# A helical minibinder against an archaeal phosphoesterase

The starting design was a 71-residue helical minibinder, modelled against an archaeal phosphoesterase whose sequence here may be one domain of the full protein.

Target sequence: MKIIAISDTHIKHGSILEQLPEELVVLLKEADMIIHAGDFVMKAAFDELAGLNRLEAVHGNMDEIKLKEILPERRVIEAEGVKIGIVHEAALSLQDTTGAWYLAKEMGVDVLVFGHIHKPVIERADMLLVCPGSPTFPRLSEPAAVELVIDGGKISGKVITLTGATCGAIESARSFYK

Starting design: SLEEYIKRLENADLMEQLKILAEMYLKQAKKNGVKWEEFKSNMIEFISKQFDEDEDKDFIKEFLDYLEKLQ

A model of the two together, with the target as the first chain:
């Protein structure tokens, strides 16, 4: 099973499918499931992704009230014997995933997918801790998503670095120096 | 030099990275005859693609206040 995890898309108007990198839209269509860890902003963006493929989602702090009314703060799903937790806020920073670890233990999951920090994280502890970053508002990092693969009851993940209008601080410096 | 800017960026947090990039861009803009208003507009557009105007409002304000000091 192949899962594409995204988060923090922050689409406030127009079509999310037109605003995401085309390579990501292809991956979302081809996956067995999409995970979104919150901050769609608009219900219309949620509806578009749900129309594209199976979508498992939670709401985030920036989501409009219509979304907060239909999505939970946290969700646990099971896929091919793997328990997957989804929550918007879990880690304090890239350097400190202790909060995410405790939450994953409390939820009893094999992997916790979380958002909010807009930078990608994959960390193996007792369980897999995953933040997919943001494909659209990456806060001076590269636009990103995460691929999760379940094979034989085991889960692994990798960061997908996307092409787009933004890049990290060093690449921005190279562009500006010209 | 570009290498000096890159070394500073590697050791900086997010706000300091933005300030370093603004300093660097302003220096290149002055060398190339770019006016203040165009420099500022370009920096605003740059941050609008990175940060959410609602969630990151205070962060954006801090950066814009810094830009005004560079004038």

The binder's first three helices gathered around the target's C-terminal helix, touching A169, I170, S172, A173, R174, F176 and Y177, along with L140 on a nearby target loop. After helix 3, an acidic binder loop reached toward the target's H10, K12, N61, M62 and R139.

All structures and effects below are computational predictions, and real binding may differ. Each design made one swap in the current lead, meaning the best design up to that point.

## The acidic loop

E55G, in the loop after helix 3, gave a large predicted loss against the starting design. The glutamate had formed a salt bridge with target R139, hydrogen-bonded to H10 and N61, and touched M62, although it also lay near the like charges of target D8 and D39. With glycine, the binder could not be placed reliably. Losing those polar links, and perhaps loosening the loop, probably outweighed any relief from repulsion.

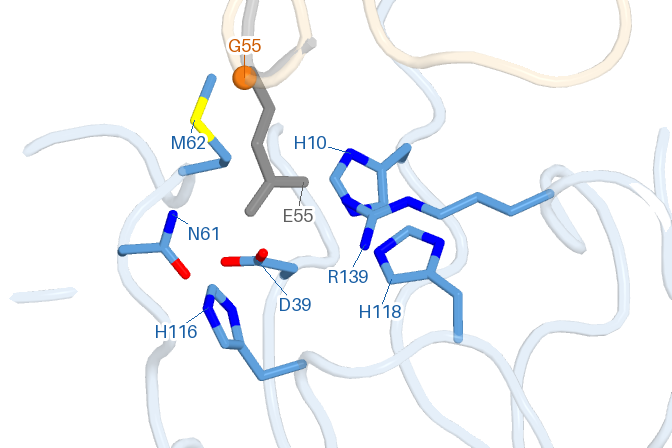
E55G laid onto the earlier pose, with the old side chain in gray, the new residue in orange, and target H10, D39, N61, M62, H116, H118 and R139 in blue. The close-ups each come from a single predicted structure, whose polar contacts are dashed; the text follows the consensus of the predictions, so the two can differ.

D52E, in the same loop, underperformed badly in silico. The aspartate had rested against target H10, hydrogen-bonded to it, and paired with the positive charge of target K12. Glutamate kept the charge and added one methylene, yet no dependable binding mode emerged. This suggests that the exact reach of the carboxylate mattered.

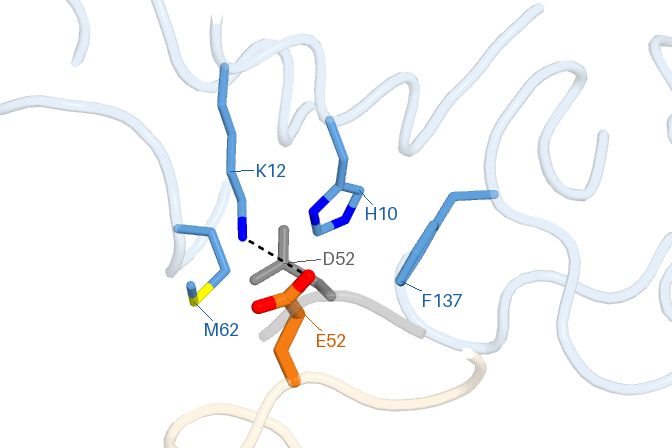
D52E beside target H10, K12, M62 and F137.

## The leucines of helices 1 and 2

L2G, at the start of helix 1, left predicted binding about the same. The leucine had lain against target A173, R174 and Y177, whereas glycine only grazed Y177. Elsewhere, binder I6 shifted from target I170 to R174, binder L9 and M24 picked up I170 and F176 respectively, and binder L21 lost S172 and A173. The new contacts may have offset the missing ones, but the swap was not kept.

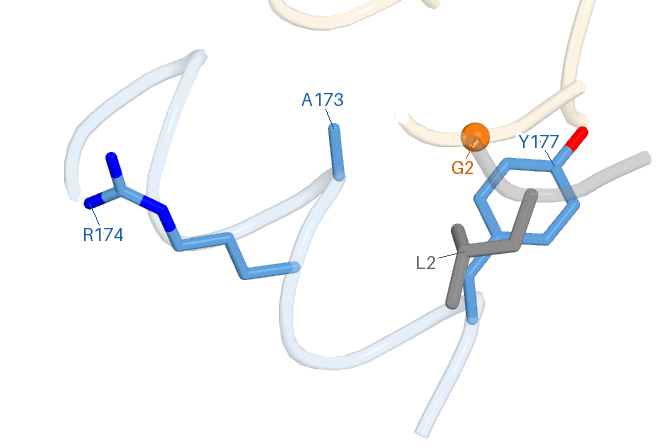
L2G with target A173, R174 and Y177.

With L18H, on helix 2, the modelled interface deteriorated sharply. The leucine had made a nonpolar contact with target L140, and the histidine design had no well-defined position on the target. A flat, polar imidazole was probably a poor partner for that aliphatic side chain.

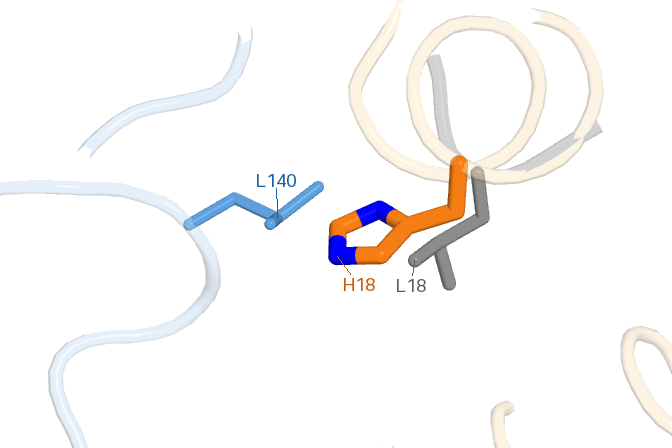
L18H overlaid on the earlier pose, next to target L140.

L9F, back on helix 1, was predicted to diminish binding greatly. The leucine had sat against target A169, whose small side chain lets a neighboring helix come close. With phenylalanine the arrangement of the complex became uncertain, plausibly because the rigid ring needed more room than was available.

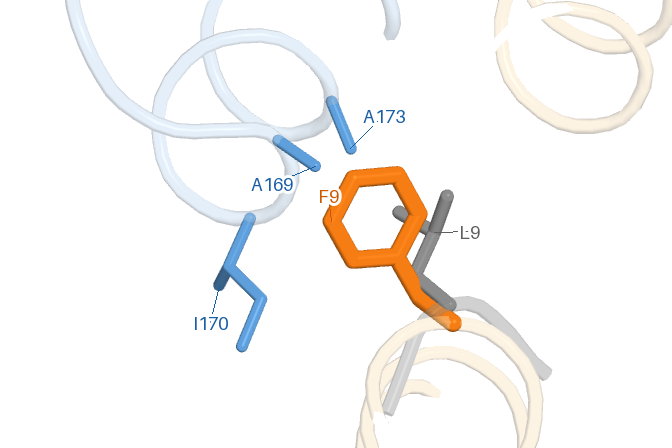
L9F superimposed on the earlier pose, with target A169, I170 and A173.

## The loop residues facing target R139

E55T was computed to be unfavorable relative to the current lead, still the starting design. The binder's placement was again unreliable, so no new contacts could be assigned. Threonine can form hydrogen bonds, but it is short and neutral. Like glycine, it probably could not replace a glutamate that spanned target H10, N61 and M62 while pairing with R139.

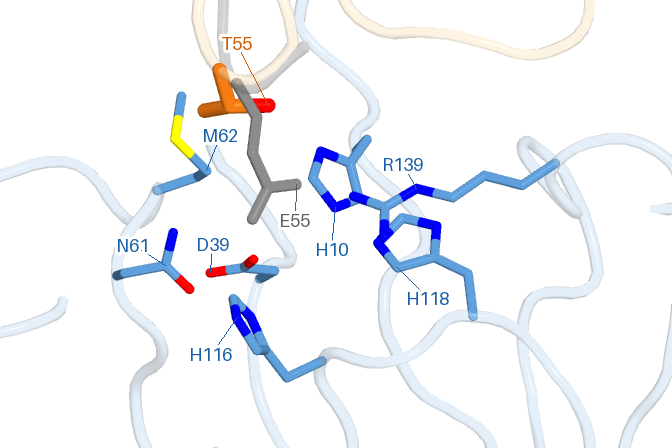
E55T laid onto the earlier pose, among target H10, D39, N61, M62, H116, H118 and R139.

D56Q, one position along, produced a large predicted loss. The aspartate's only steady contact had been a salt bridge with target R139, and the glutamine design settled into no convincing pose. A neutral amide cannot form that ion pair, which points to a need for negative charge here, though the added length may also have contributed.

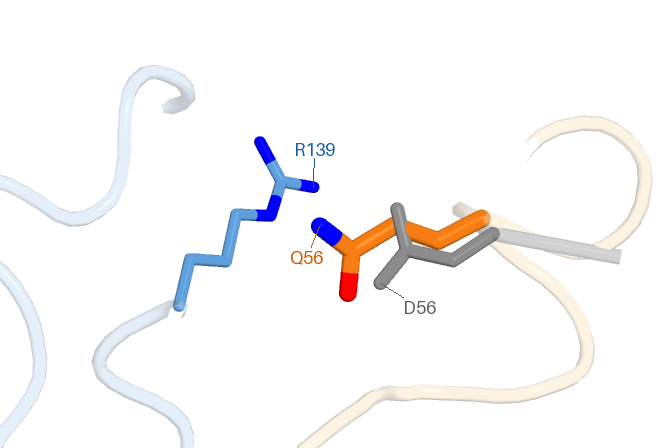
D56Q overlaid on the earlier pose, facing target R139.

## Along helix 2

L21M, in the middle of the hydrophobic face, was roughly neutral in silico. Leucine had touched target L140, A169, S172, A173 and F176, and methionine retained only L140 and A169. Binder F51 gained target L140, while binder L2 lost R174 and binder F46 lost S172 and F176. The thinner contacts do not explain the unchanged outcome. The current lead kept its leucine.

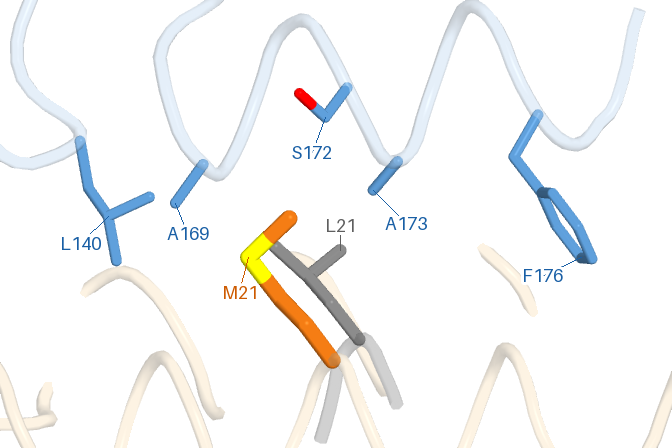
L21M surrounded by target L140, A169, S172, A173 and F176.

L21F, at the same site, made the modelled interface deteriorate severely. Where leucine had nestled between target L140 and the C-terminal helix, phenylalanine left the binder without a trustworthy placement. Since flexible methionine had been tolerated, the likely problem was the bulk and stiffness of the ring in an enclosed space.

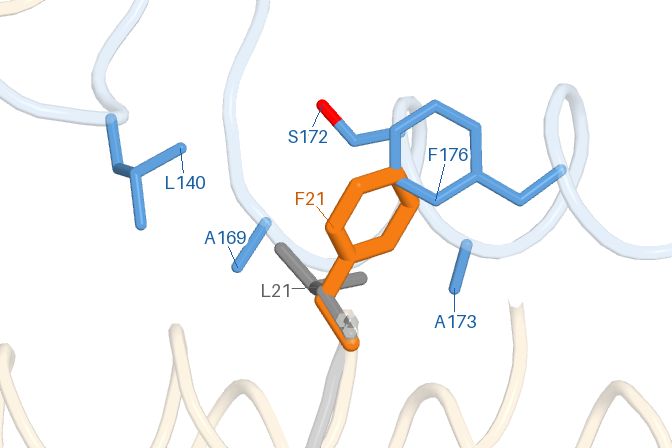
L21F superimposed on the earlier pose, with target L140, A169, S172, A173 and F176.

A29V, farther along helix 2, brought a predicted gain. Neither alanine nor valine made steady contact with the target, so the interface offers no direct explanation. The larger side chain may have improved packing within the binder. This design became the current lead, and V29 was carried forward.

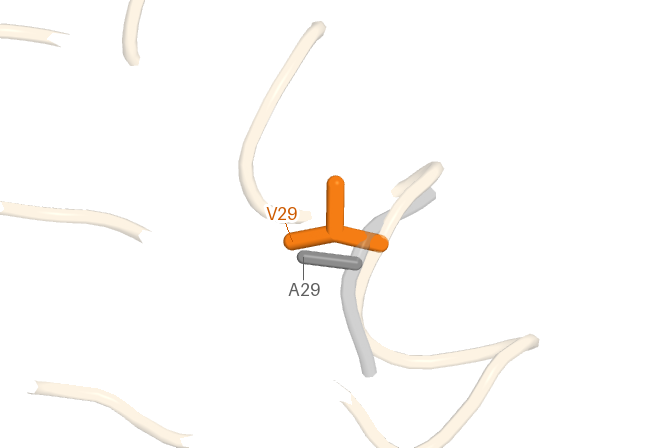
A29V on the binder, with no target residue close enough to be drawn.

## Helix 1 beside target I170

I6M underperformed the current lead in silico. Methionine touched target I170, as isoleucine had. Binder L9 gained contact with I170 and binder E10 lost it, while binder E55 recovered the hydrogen bond to target H10 seen in the starting design. These shifts give no clear cause, though a flexible chain may have fitted less snugly than a branched one.

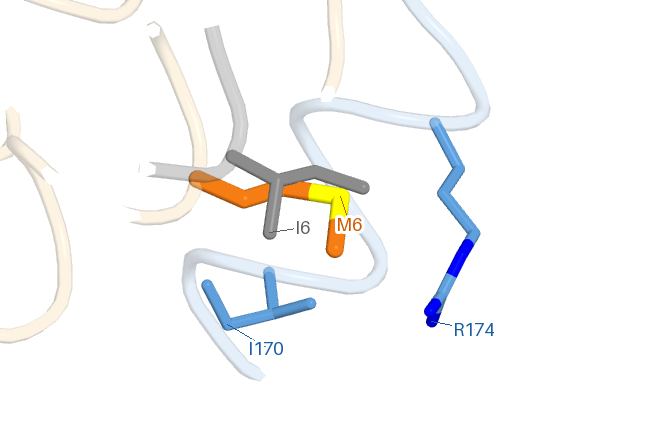
I6M near target I170 and R174.

I6Y was predicted to diminish binding as well. Tyrosine kept target I170, added A173 and hydrogen-bonded to R174, and binder L9 again replaced binder E10 against I170. A richer set of contacts therefore did not ensure a better prediction. Together, the two swaps suggest that isoleucine's compact shape suited this position better than a longer side chain did.

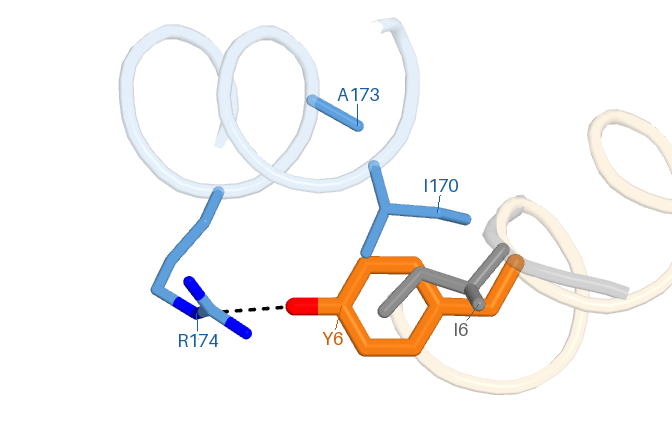
I6Y with target I170, A173 and R174.

## Helix 2 and the target's C-terminal helix

With M24L, the modelled interface improved. Methionine had contacted target A173 and Y177, and leucine held both while also reaching F176. Its branched end probably fitted well beside the two aromatic rings, and it has less flexibility to give up on binding. The swap joined A29V in the current lead.

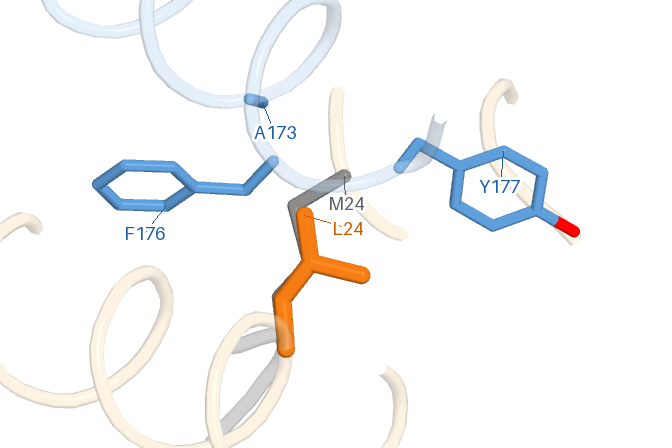
M24L against target A173, F176 and Y177.

K27E, about a turn farther along, made no appreciable difference to predicted binding. Neither lysine nor glutamate had a lasting contact with the target, which probably explains why even a charge reversal had so little effect. The swap was not carried forward.

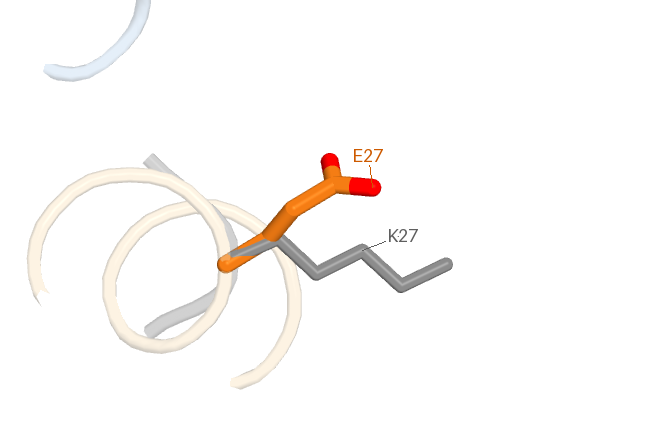
K27E on the binder, with no target residue near enough to show.

L24W was computed to be strongly unfavorable. Leucine had fitted against target A173, F176 and Y177, but the tryptophan design could not be positioned with confidence. Both methionine and leucine had been accommodated here, so the large indole probably exceeded the space, despite having aromatic neighbors.

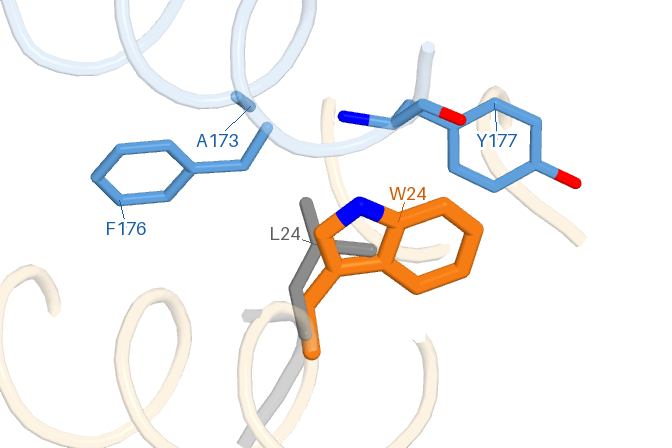
L24W laid onto the earlier pose, beside target A173, F176 and Y177.

Q17Y, early in helix 2, led to a steep predicted loss. Glutamine had leaned on target A169, and with tyrosine no reliable complex was obtained. The ring may have crowded the beginning of the target's helix, much as proposed for L9F, which faced the same alanine.

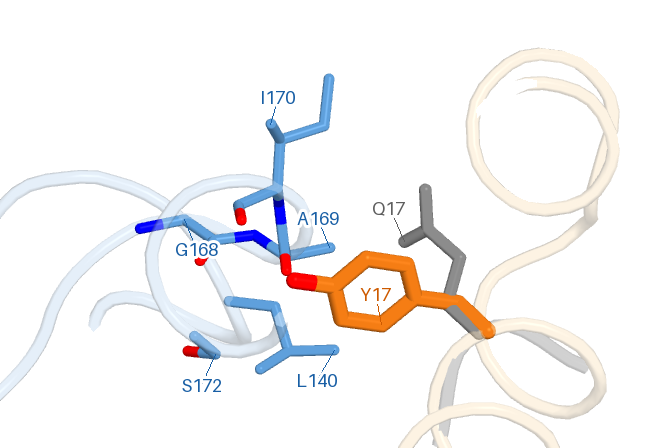
Q17Y overlaid on the earlier pose, with target L140, G168, A169, I170 and S172.

## The end of helix 3

Q50R outperformed the current lead in silico. Glutamine had made a backbone-to-backbone hydrogen bond with target R139, bonded to the backbone of L140, and touched L140 and T166. Arginine kept the R139 backbone bond and the T166 contact, gave up L140, lay against R139 and hydrogen-bonded to the backbone of target C167. Binder F51 now reached target L140, while binder Q17 lost A169. Arginine's length may have helped it link the two target loops as F51 took over at L140. The swap was kept.

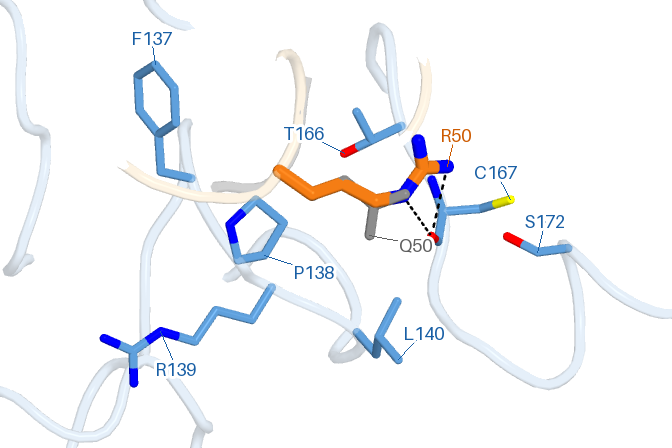
Q50R among target F137, P138, R139, L140, T166, C167 and S172.

## The whole interface

The best design combined M24L, A29V and Q50R, which together gave a large predicted gain over the start and a confidently modelled interface.

Final design: SLEEYIKRLENADLMEQLKILAELYLKQVKKNGVKWEEFKSNMIEFISKRFDEDEDKDFIKEFLDYLEKLQ

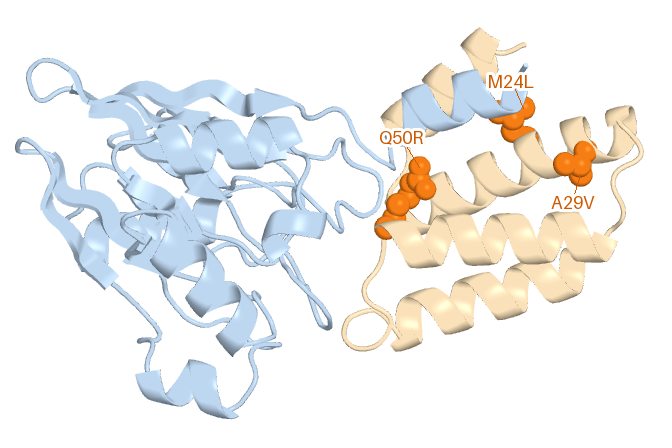
The final complex, with the target in pale blue, the binder in pale orange, and the side chains changed by M24L, A29V and Q50R as orange spheres.

For this target, the predictions favor a closely fitted hydrophobic face against L140 and the C-terminal helix. On the binder, that means leucine at 9, 18 and 24, leucine or methionine at 21, and isoleucine at 6. Binder Y5, L14, Y25, F46 and F51 also lined the interface, but were never varied. Valine was preferred to alanine at 29 without steadily touching the target, while positions 2 and 27 each tolerated the one swap tried.

On the polar side, the predictions favor arginine at binder position 50, reaching the backbone of target C167, followed by an acidic loop. That loop placed D52 at target H10 and K12, the unvaried D54 at K12, and E55 and D56 at target R139. They argue against removing the charge at 55 or 56, lengthening the acid at 52, putting histidine against target L140, or introducing aromatic rings at binder positions 6, 9, 17, 21 and 24.